# Nanobody substitutions against a cyanobacterial DUF1818 protein

An isoleucine on a helix marks the site discussed here, where hydrophobic side chains lie beside a β-strand and are bordered by glutamates. The target is a DUF1818 domain-containing protein from Cyanophyceae, and the sequence shown may be just one domain of it. The binder is a 121-residue nanobody (VHH). All structures and binding effects below come from prediction, and none from laboratory measurement.

Target sequence: MGRSLKKGTGWRLGWDPDPTRTFQGLVGADDWAVELTAAEFEDFCRLLVQLADTVGSIASELMPEERIAIEAESDLVWLEIEGFPTRYSLRLLVLTQRNIEGNWQPEAVQQLVQCSHIFHKSHELPL

Starting nanobody: QVQLQESGGGLVQAGGSLRLSCAASGRIDDSIVLGWFRQAPGTEREFVAAIIWENLIKYYADSVKGRFTISIDKAKNTVYLQMNSLKPEDTAVYYCAAADLKDGSLTWEYWGQGTQVTVSS

Modelled complex:
């Protein structure tokens, strides 16, 4: 088992399966990255998948010009997506004592959702 | 079967706050979504905010984001809409509504009778 890093345009995700590490996860964009505990990273992936599913469920009920803001929260992280059902940005707040935040442009979010879904399902980043 | 009763409407000055409540009775399961809509005279009903019962995911119309907060108290089967920084454009009848999110479909089937909110300048 070893560390993995997956990246694309405007995003990065990292995972270290070693359970003795304080920070097993990494999330970021091209110009920033933050380390996350395993629990924070797991919540990030789970909540992002939930947000994307929710957008899909409500999309047909929105007016054509209507922007949406959807937020999900656990004890550890807060996520918000904002924009249109087909194109939205993502914001992260880490709610622990570190008070870290991050954001992604809409171009990154669909691939982040895909990778987060795979991680939530298998506890591994796609290679 | 869900029955909904709104309360908390009234007259308030611009910049002020109001808290709307909606008591839900009947069967509330994990797939229920509770929400608020509003309708001003001569306009179509518009979405304001909603919350998913199971996981507390919230979503807001852009026009109210940052000013309005939706929440629930599961022990009381009540959904709230905290409205801050009110503007005259927020004047409307506010309706509580419920939908079932089963199978990824959203149909707003149950409605309250509405409560009037009037924001004076």
């Amino acid at each position: 088992m070893g560390r993995s890093l997956k990246k694309g345009t405007g995003w990065r995700l990292g995972w270290d399966p070693d359970p003795t590490r304080t920070f097993q996860g990494l999330v970021g964009a091209d110009d920033w990255a933050v380390e996350l505990t395993a629990a924070e990273f797991e919540d990030f992936c789970r909540l992002l998948v939930q947000l994307a599913d929710t957008v899909g469920s409500i999309a047909s009920e929105l007016m054509p010009e209507e922007r949406i803001a959807i937020e999900a929260e656990s004890d550890l992280v807060w996520l918000e997506i904002e924009g249109f059902p087909t194109r939205y940005s993502l914001r992260l707040l880490v709610l622990t004592q570190r008070n870290i935040e991050g954001n992604w442009q809409p171009e990154a979010v669909q691939q982040l959702v895909q990778c987060s879904h795979i991680f939530h399902k298998s506890h591994e980043l796609p290679l | 079967q869900v029955q909904l009763q709104e309360s908390g409407g009234g007259l308030v000055q611009a910049g002020g706050s109001l808290r709307l409540s909606c008591a839900a009775s009947g069967r509330i399961d994990d797939s229920i979504v509770l929400g608020w809509f509003r309708q001003a005279p001569g306009t179509e009903r518009e979405f304001v905010a909603a919350i998913i019962w199971e996981n507390l995911i919230k979503y807001y119309a852009d026009s109210v984001k940052g000013r309005f907060t939706i929440s629930i108290d599961k022990a009381k089967n009540t959904v709230y809409l905290q409205m801050n920084s009110l503007k005259p454009e927020d004047t409307a009848v506010y309706y509580c509504a419920a939908a079932d999110l089963k199978d990824g479909s959203l149909t707003w089937e149950y409605w309250g009778q509405g409560t009037q909110v009037t924001v004076s300048s």

Numbering is sequential along each chain and follows no antibody scheme. Substitutions are always in the binder, and each mutant is built on and compared with the template, the best design so far.

The helical isoleucine is target I58. In the starting model, binder Y59 (CDR2) and L106 (CDR3) rest against it, while binder I57 meets target Q50 and A72. Binder K58 and Y60 form backbone hydrogen bonds with E71 and A69 of the target strand. In the framework, binder D62 makes a salt bridge with target R67, and binder K65 does so with target E80 and E82.

## 1. S31N/K58R/L106S

With S31N/K58R/L106S, predicted affinity falls sharply. The mutant cannot be placed reliably on the target, so its contacts are unknown. In the template, S31 in CDR1 has no stable contact, K58 in CDR2 pairs with and lies against target E71, and L106 in CDR3 covers target I58 and E61. Replacing that leucine with a small polar serine is a plausible cause, but the substitutions cannot be separated. The starting design remains the template.

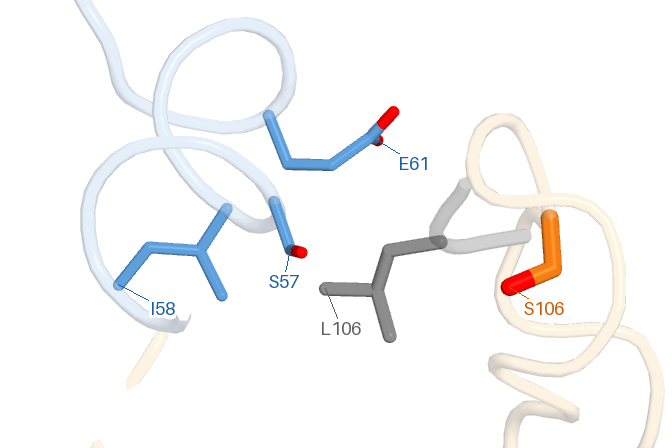
L106S laid onto the earlier pose near target S57, I58 and E61, with the old side chain gray, the new one orange and target residues blue. The close-ups each come from a single predicted structure, whose polar contacts are dashed; the text counts only contacts that most of the models share.

## 2. W53R

Judged against the template, W53R has a firmer predicted hold on the target. Neither tryptophan nor arginine at this CDR2 position makes a lasting contact. Elsewhere, binder Y59 gains target I68 and binder L101 loses target S57. A positive charge may suit a site bordered by glutamates, but the contacts do not explain the gain. W53R is carried forward.

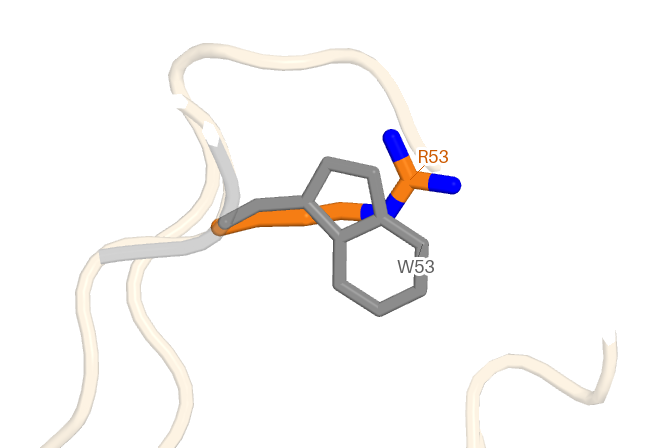
W53R, with no target residue near enough to be drawn.

## 3. Y59M

The Y59M mutant is predicted to bind more strongly than the template. The CDR2 tyrosine lies against target I58, I68 and I70, and methionine keeps I58 and I70 while giving up I68. Binder D62 also gains a backbone hydrogen bond with target R67, extending the pairing along the strand. A flexible hydrophobic chain probably fits between helix and strand more easily than a rigid ring, letting the backbones settle together. Y59M joins the template.

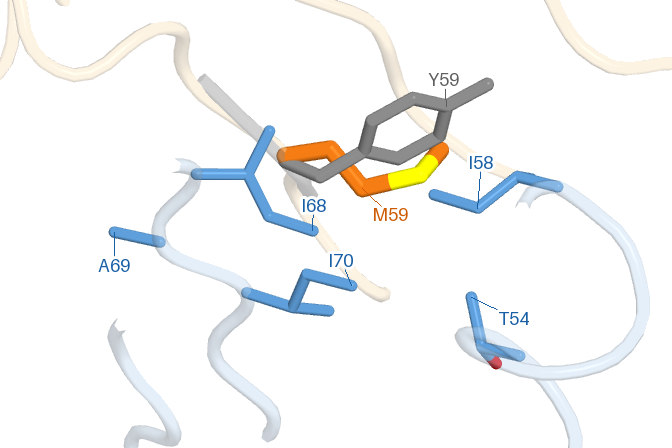
Y59M with target T54, I58, I68, A69 and I70.

## 4. L106M

L106M looks like an improvement in the prediction. Leucine at this CDR3 position contacts only target I58 in the current template. Methionine keeps that contact, lies against target S57 as well, and forms a backbone hydrogen bond with it. Binder F47 now reaches target I58 too, and binder M59 reaches target T54. The unbranched side chain seems to let the nanobody close more snugly around the helix. L106M is kept.

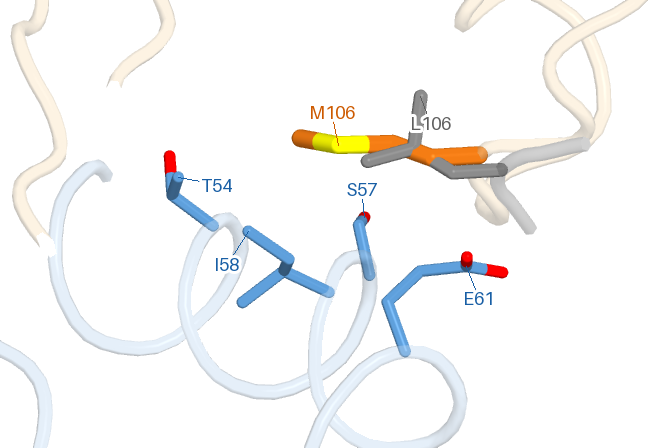
L106M with target T54, S57, I58 and E61.

## 5. S105A

With S105A, affinity is expected to stay about the same. Serine and alanine at this CDR3 position both just graze target S57, which suggests that the hydroxyl contributes little. Binder E46 comes near the like charge of target E66, with no evident net cost. The template is unchanged.

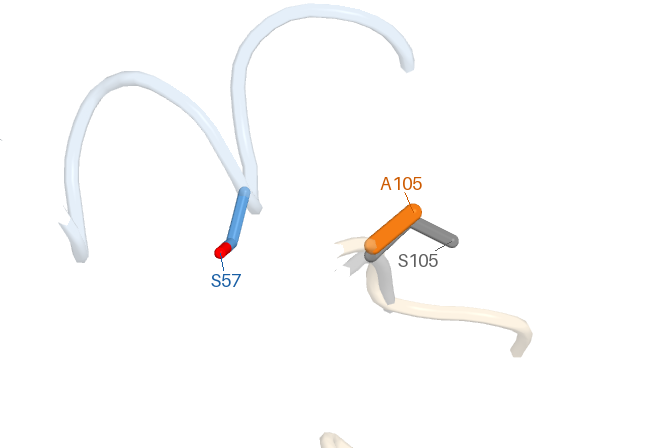
S105A beside target S57.

## 6. K58Y

Compared with the template, the modelled grip of K58Y is far looser. Tyrosine keeps the backbone hydrogen bond with target E71 but no longer lies against that residue as lysine does. Its CDR2 neighbor, binder I57, loses target Q50, T54 and A72. Binder F47 picks up target L62, and binder E46 approaches the like-charged target E66.

The ring may unseat this end of CDR2, and it also removes a positive charge from beside a glutamate. K58 stays.

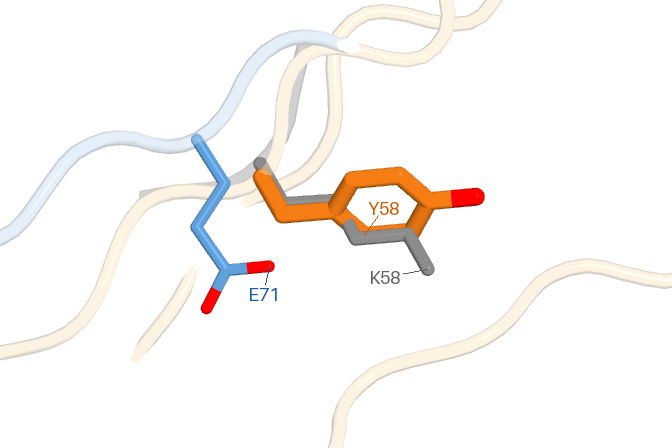
K58Y beside target E71.

## 7. I52R

The I52R mutant is predicted to bind less strongly than the template. Isoleucine at this CDR2 position only brushes target T54, whereas arginine forms a hydrogen bond with it. That bond may not repay the cost of confining a long, charged side chain beside the hydrophobic patch, though the contacts alone do not account for the loss. I52 is retained.

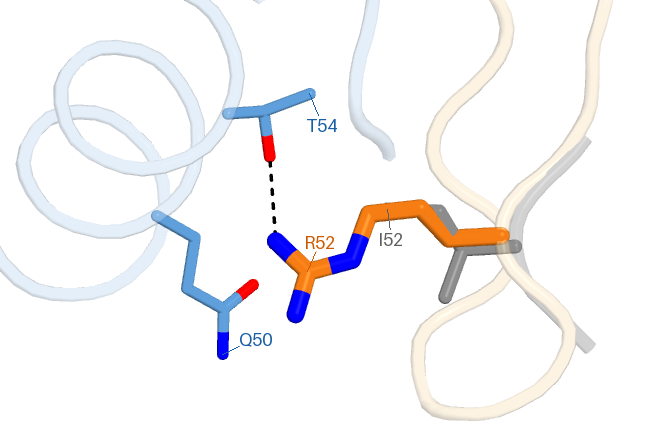
I52R with target Q50 and T54.

## 8. S105H

In the prediction, S105H looks like a wash. Histidine skims target S57 just as serine does. The larger ring finds no new partner, consistent with a CDR3 position at the rim of the interface. The substitution is not kept.

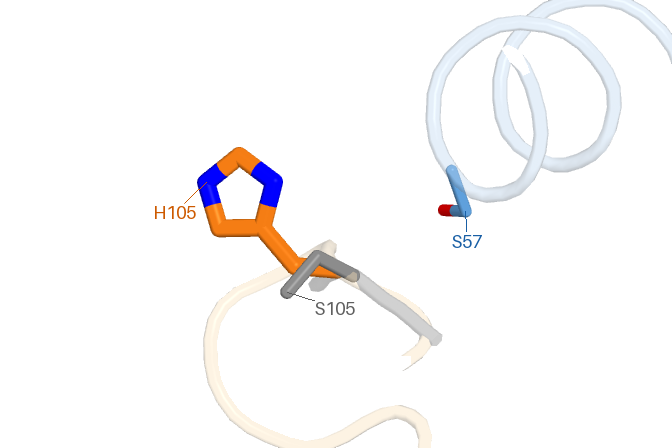
S105H beside target S57.

## 9. L101S

With L101S, predicted affinity hardly moves. The CDR3 leucine has only a glancing contact with target S57, and serine has no stable contact at all. Since a large hydrophobic side chain can be removed at no apparent cost, it probably buries little against the target. The template keeps L101.

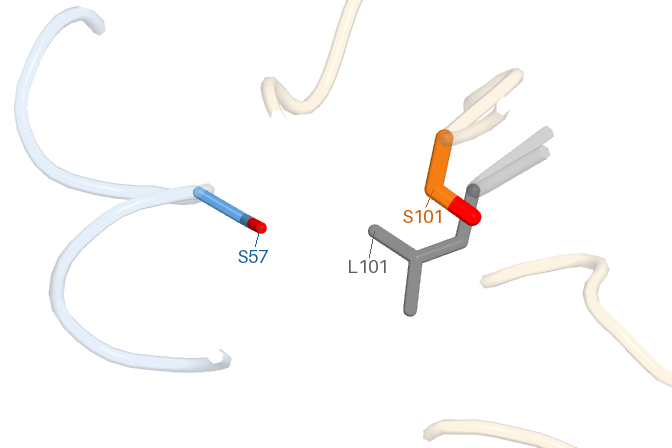
L101S near target S57.

## 10. L56Y

Set against the template, the computed hold of L56Y is neither firmer nor looser. Leucine at this CDR2 position has no lasting contact, and tyrosine only just reaches target E71. So light a touch seems too little to matter, and the template stands.

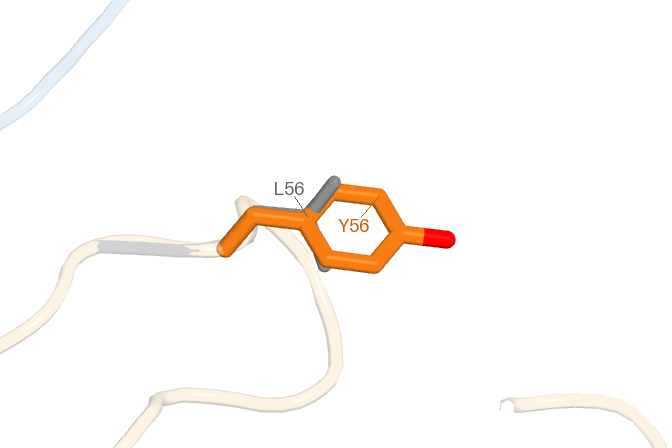
L56Y, with no target residue close enough to appear.

## 11. S105Y

The S105Y mutant is expected to bind about as strongly as the template. Tyrosine, like serine, merely grazes target S57. Alanine and histidine behave the same way, so this CDR3 side chain probably points mostly into solvent. S105Y is not carried forward.

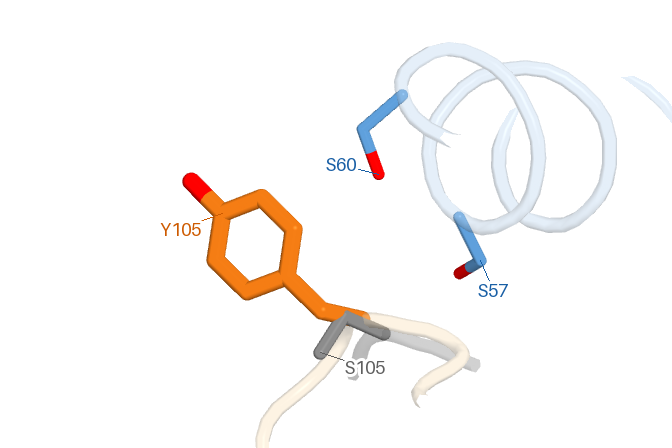
S105Y with target S57 and S60.

## 12. G104Y

G104Y looks like a step backward in the model. The backbone of this CDR3 glycine forms a hydrogen bond with target S57, whereas tyrosine makes no stable contact. The losses spread: binder F47 leaves target I58, binder M59 leaves target T54, and binder D62 loses its backbone bond with target R67. Glycine may allow a loop shape or a close approach that a bulky residue cannot. G104 stays.

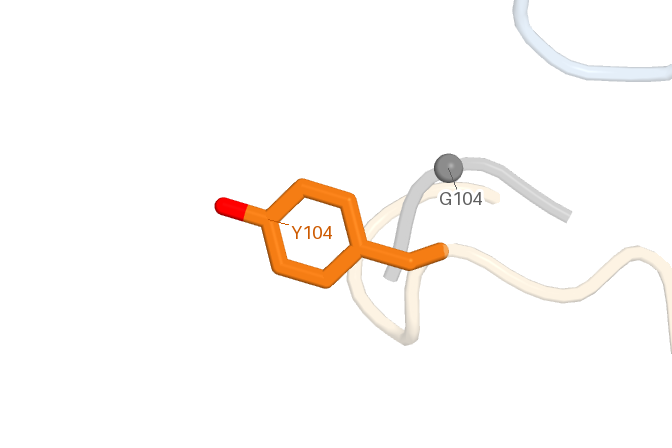
G104Y, with the old binder laid onto the new pose and no target residue near enough to be drawn.

## 13. M59E

With M59E, predicted affinity drops steeply. Methionine in CDR2 nestles against target T54, I58 and I70. The mutant takes a different pose, in which the glutamate forms a salt bridge with target K6 and lies against target I118.

A carboxylate is costly to bury among isoleucines, which probably explains why the original pose is abandoned. The new salt bridge belongs to a much less favored arrangement, and M59 is retained.

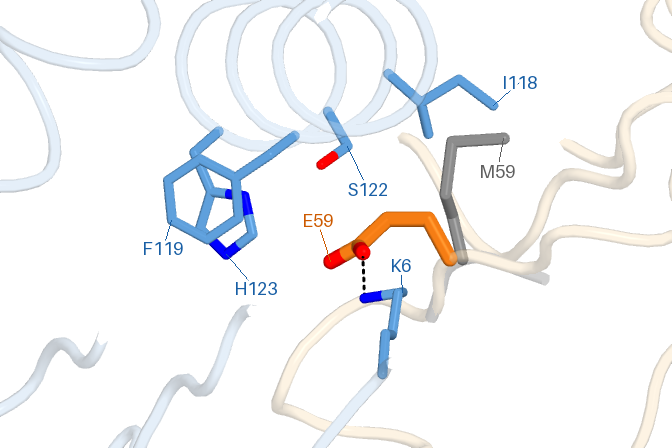
M59E with target K6, I118, F119, S122 and H123, the old binder laid onto the new pose.

## 14. I52Y/I57M/G104W

Judged against the template, I52Y/I57M/G104W has a much weaker predicted hold. No dependable pose emerges. In the template, I52 brushes target T54, I57 sits against target Q50, T54 and A72, and G104 bonds through its backbone to target S57.

Large rings in both CDR2 and CDR3 could crowd the helix, and G104W resembles the unfavorable G104Y. No one substitution can be assigned the loss, however, and none is kept.

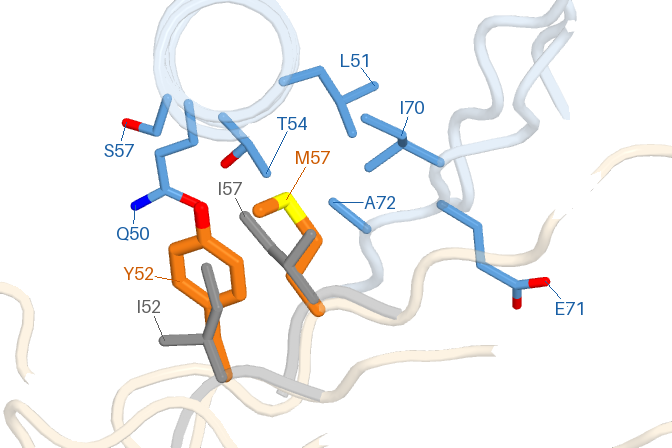
I57M and I52Y laid onto the earlier pose, with target Q50, L51, T54, S57, I70, E71 and A72.

## 15. I57F

The I57F mutant is predicted to bind far less strongly than the template. Isoleucine in CDR2 fits against target Q50, T54 and A72. Phenylalanine keeps Q50 and A72 and reaches target L47 and L51, but loses T54. Meanwhile binder F47 loses target I58, binder M59 loses target T54, and binder K58 no longer lies against target E71.

The ring appears to gain its own contacts by prying the rest of the interface away. I57 stays.

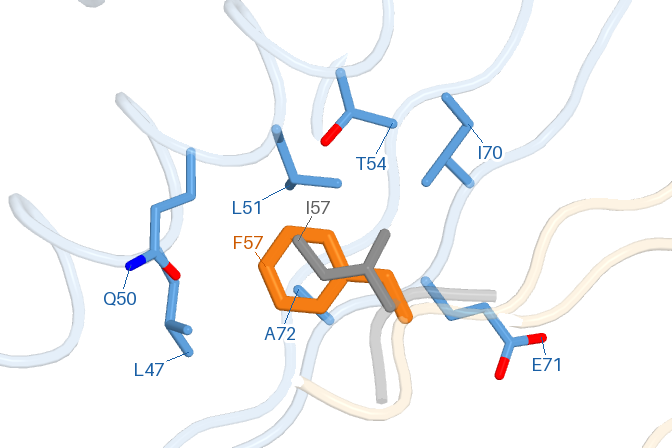
I57F with target L47, Q50, L51, T54, I70, E71 and A72.

## 16. L101I/S105A/T107Q

L101I/S105A/T107Q looks like a step forward in the prediction. All three positions are in CDR3. Residues 101 and 105 graze target S57 before and after, and neither threonine nor glutamine at 107 has a stable contact. Elsewhere, binder F47 gains target L62, and binder E46 comes near the like-charged target E66.

A subtle change in loop shape is possible, but the contacts offer no clear explanation. S105A alone makes no appreciable difference, and the other two are not tested singly, so the credit belongs to the combination. It becomes the template.

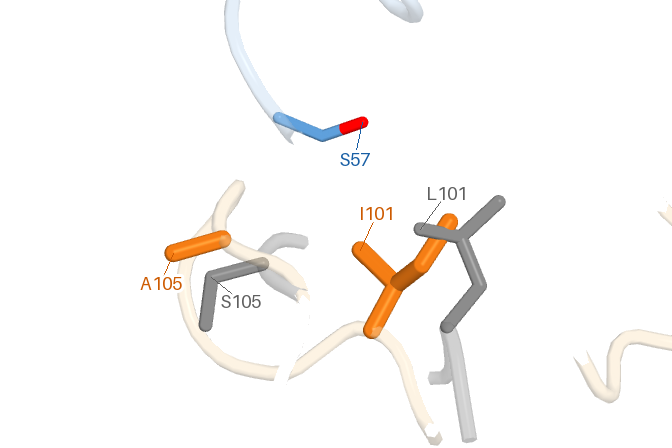
S105A and L101I near target S57.

## 17. A105E

With A105E, affinity is predicted to stay roughly where it is. Alanine just touches target S57, and glutamate lightly brushes target G56, S57 and S60. A negative charge is tolerated at this CDR3 position, unlike at 59, presumably because it can remain hydrated. The template keeps A105.

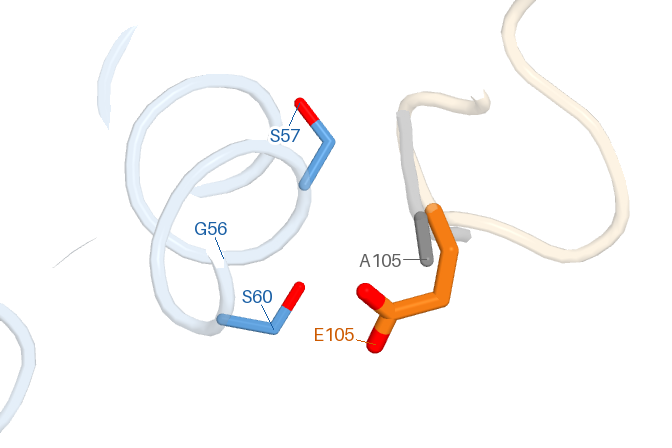
A105E with target G56, S57 and S60.

## The best design

The best design is mutant 16, which carries W53R/Y59M/L101I/S105A/L106M/T107Q relative to the start. Its predicted binding is far better than that of the starting nanobody, and its interface is modelled with confidence.

Final nanobody: QVQLQESGGGLVQAGGSLRLSCAASGRIDDSIVLGWFRQAPGTEREFVAAIIRENLIKMYADSVKGRFTISIDKAKNTVYLQMNSLKPEDTAVYYCAAADIKDGAMQWEYWGQGTQVTVSS

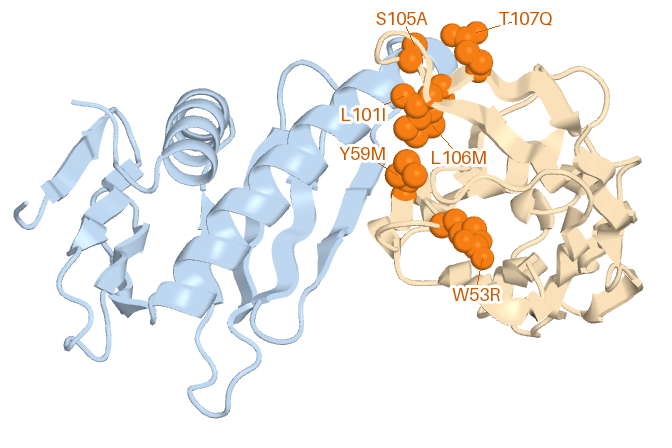
The final complex, with the target pale blue, the binder pale orange and the side chains that differ from the start as orange spheres.

## What the target wants from a binder

The predictions favor hydrophobic side chains that fit closely around target T54, I58 and I70. Flexible methionines do best among the residues tried at binder 59 and 106, with M59 against target T54 and I70, and M106 against target S57 and I58. Binder F47 covers target I58, L62 and I68, and binder W108 rests on target E61. At binder 57, a compact isoleucine suits the space by target Q50, T54 and A72.

The favored pose also pairs backbones, with binder K58, Y60 and D62 bonded to target E71, A69 and R67. Binder K65 answers the negative charge of target E80 and E82, although binder E46 and D62 remain near like charges and are untested. Glycine at binder 104 appears to help CDR3 meet the helix. Arginine at binder 53 and the combination I101/A105/Q107 are favored for reasons the contacts leave open, while single substitutions at 56, 101 and 105 change little.

The predictions argue against a carboxylate at binder 59, arginine at 52, phenylalanine at 57 and tyrosine at 58 or 104. More generally, they disfavor a new contact that comes at the expense of the fit along the helix and strand.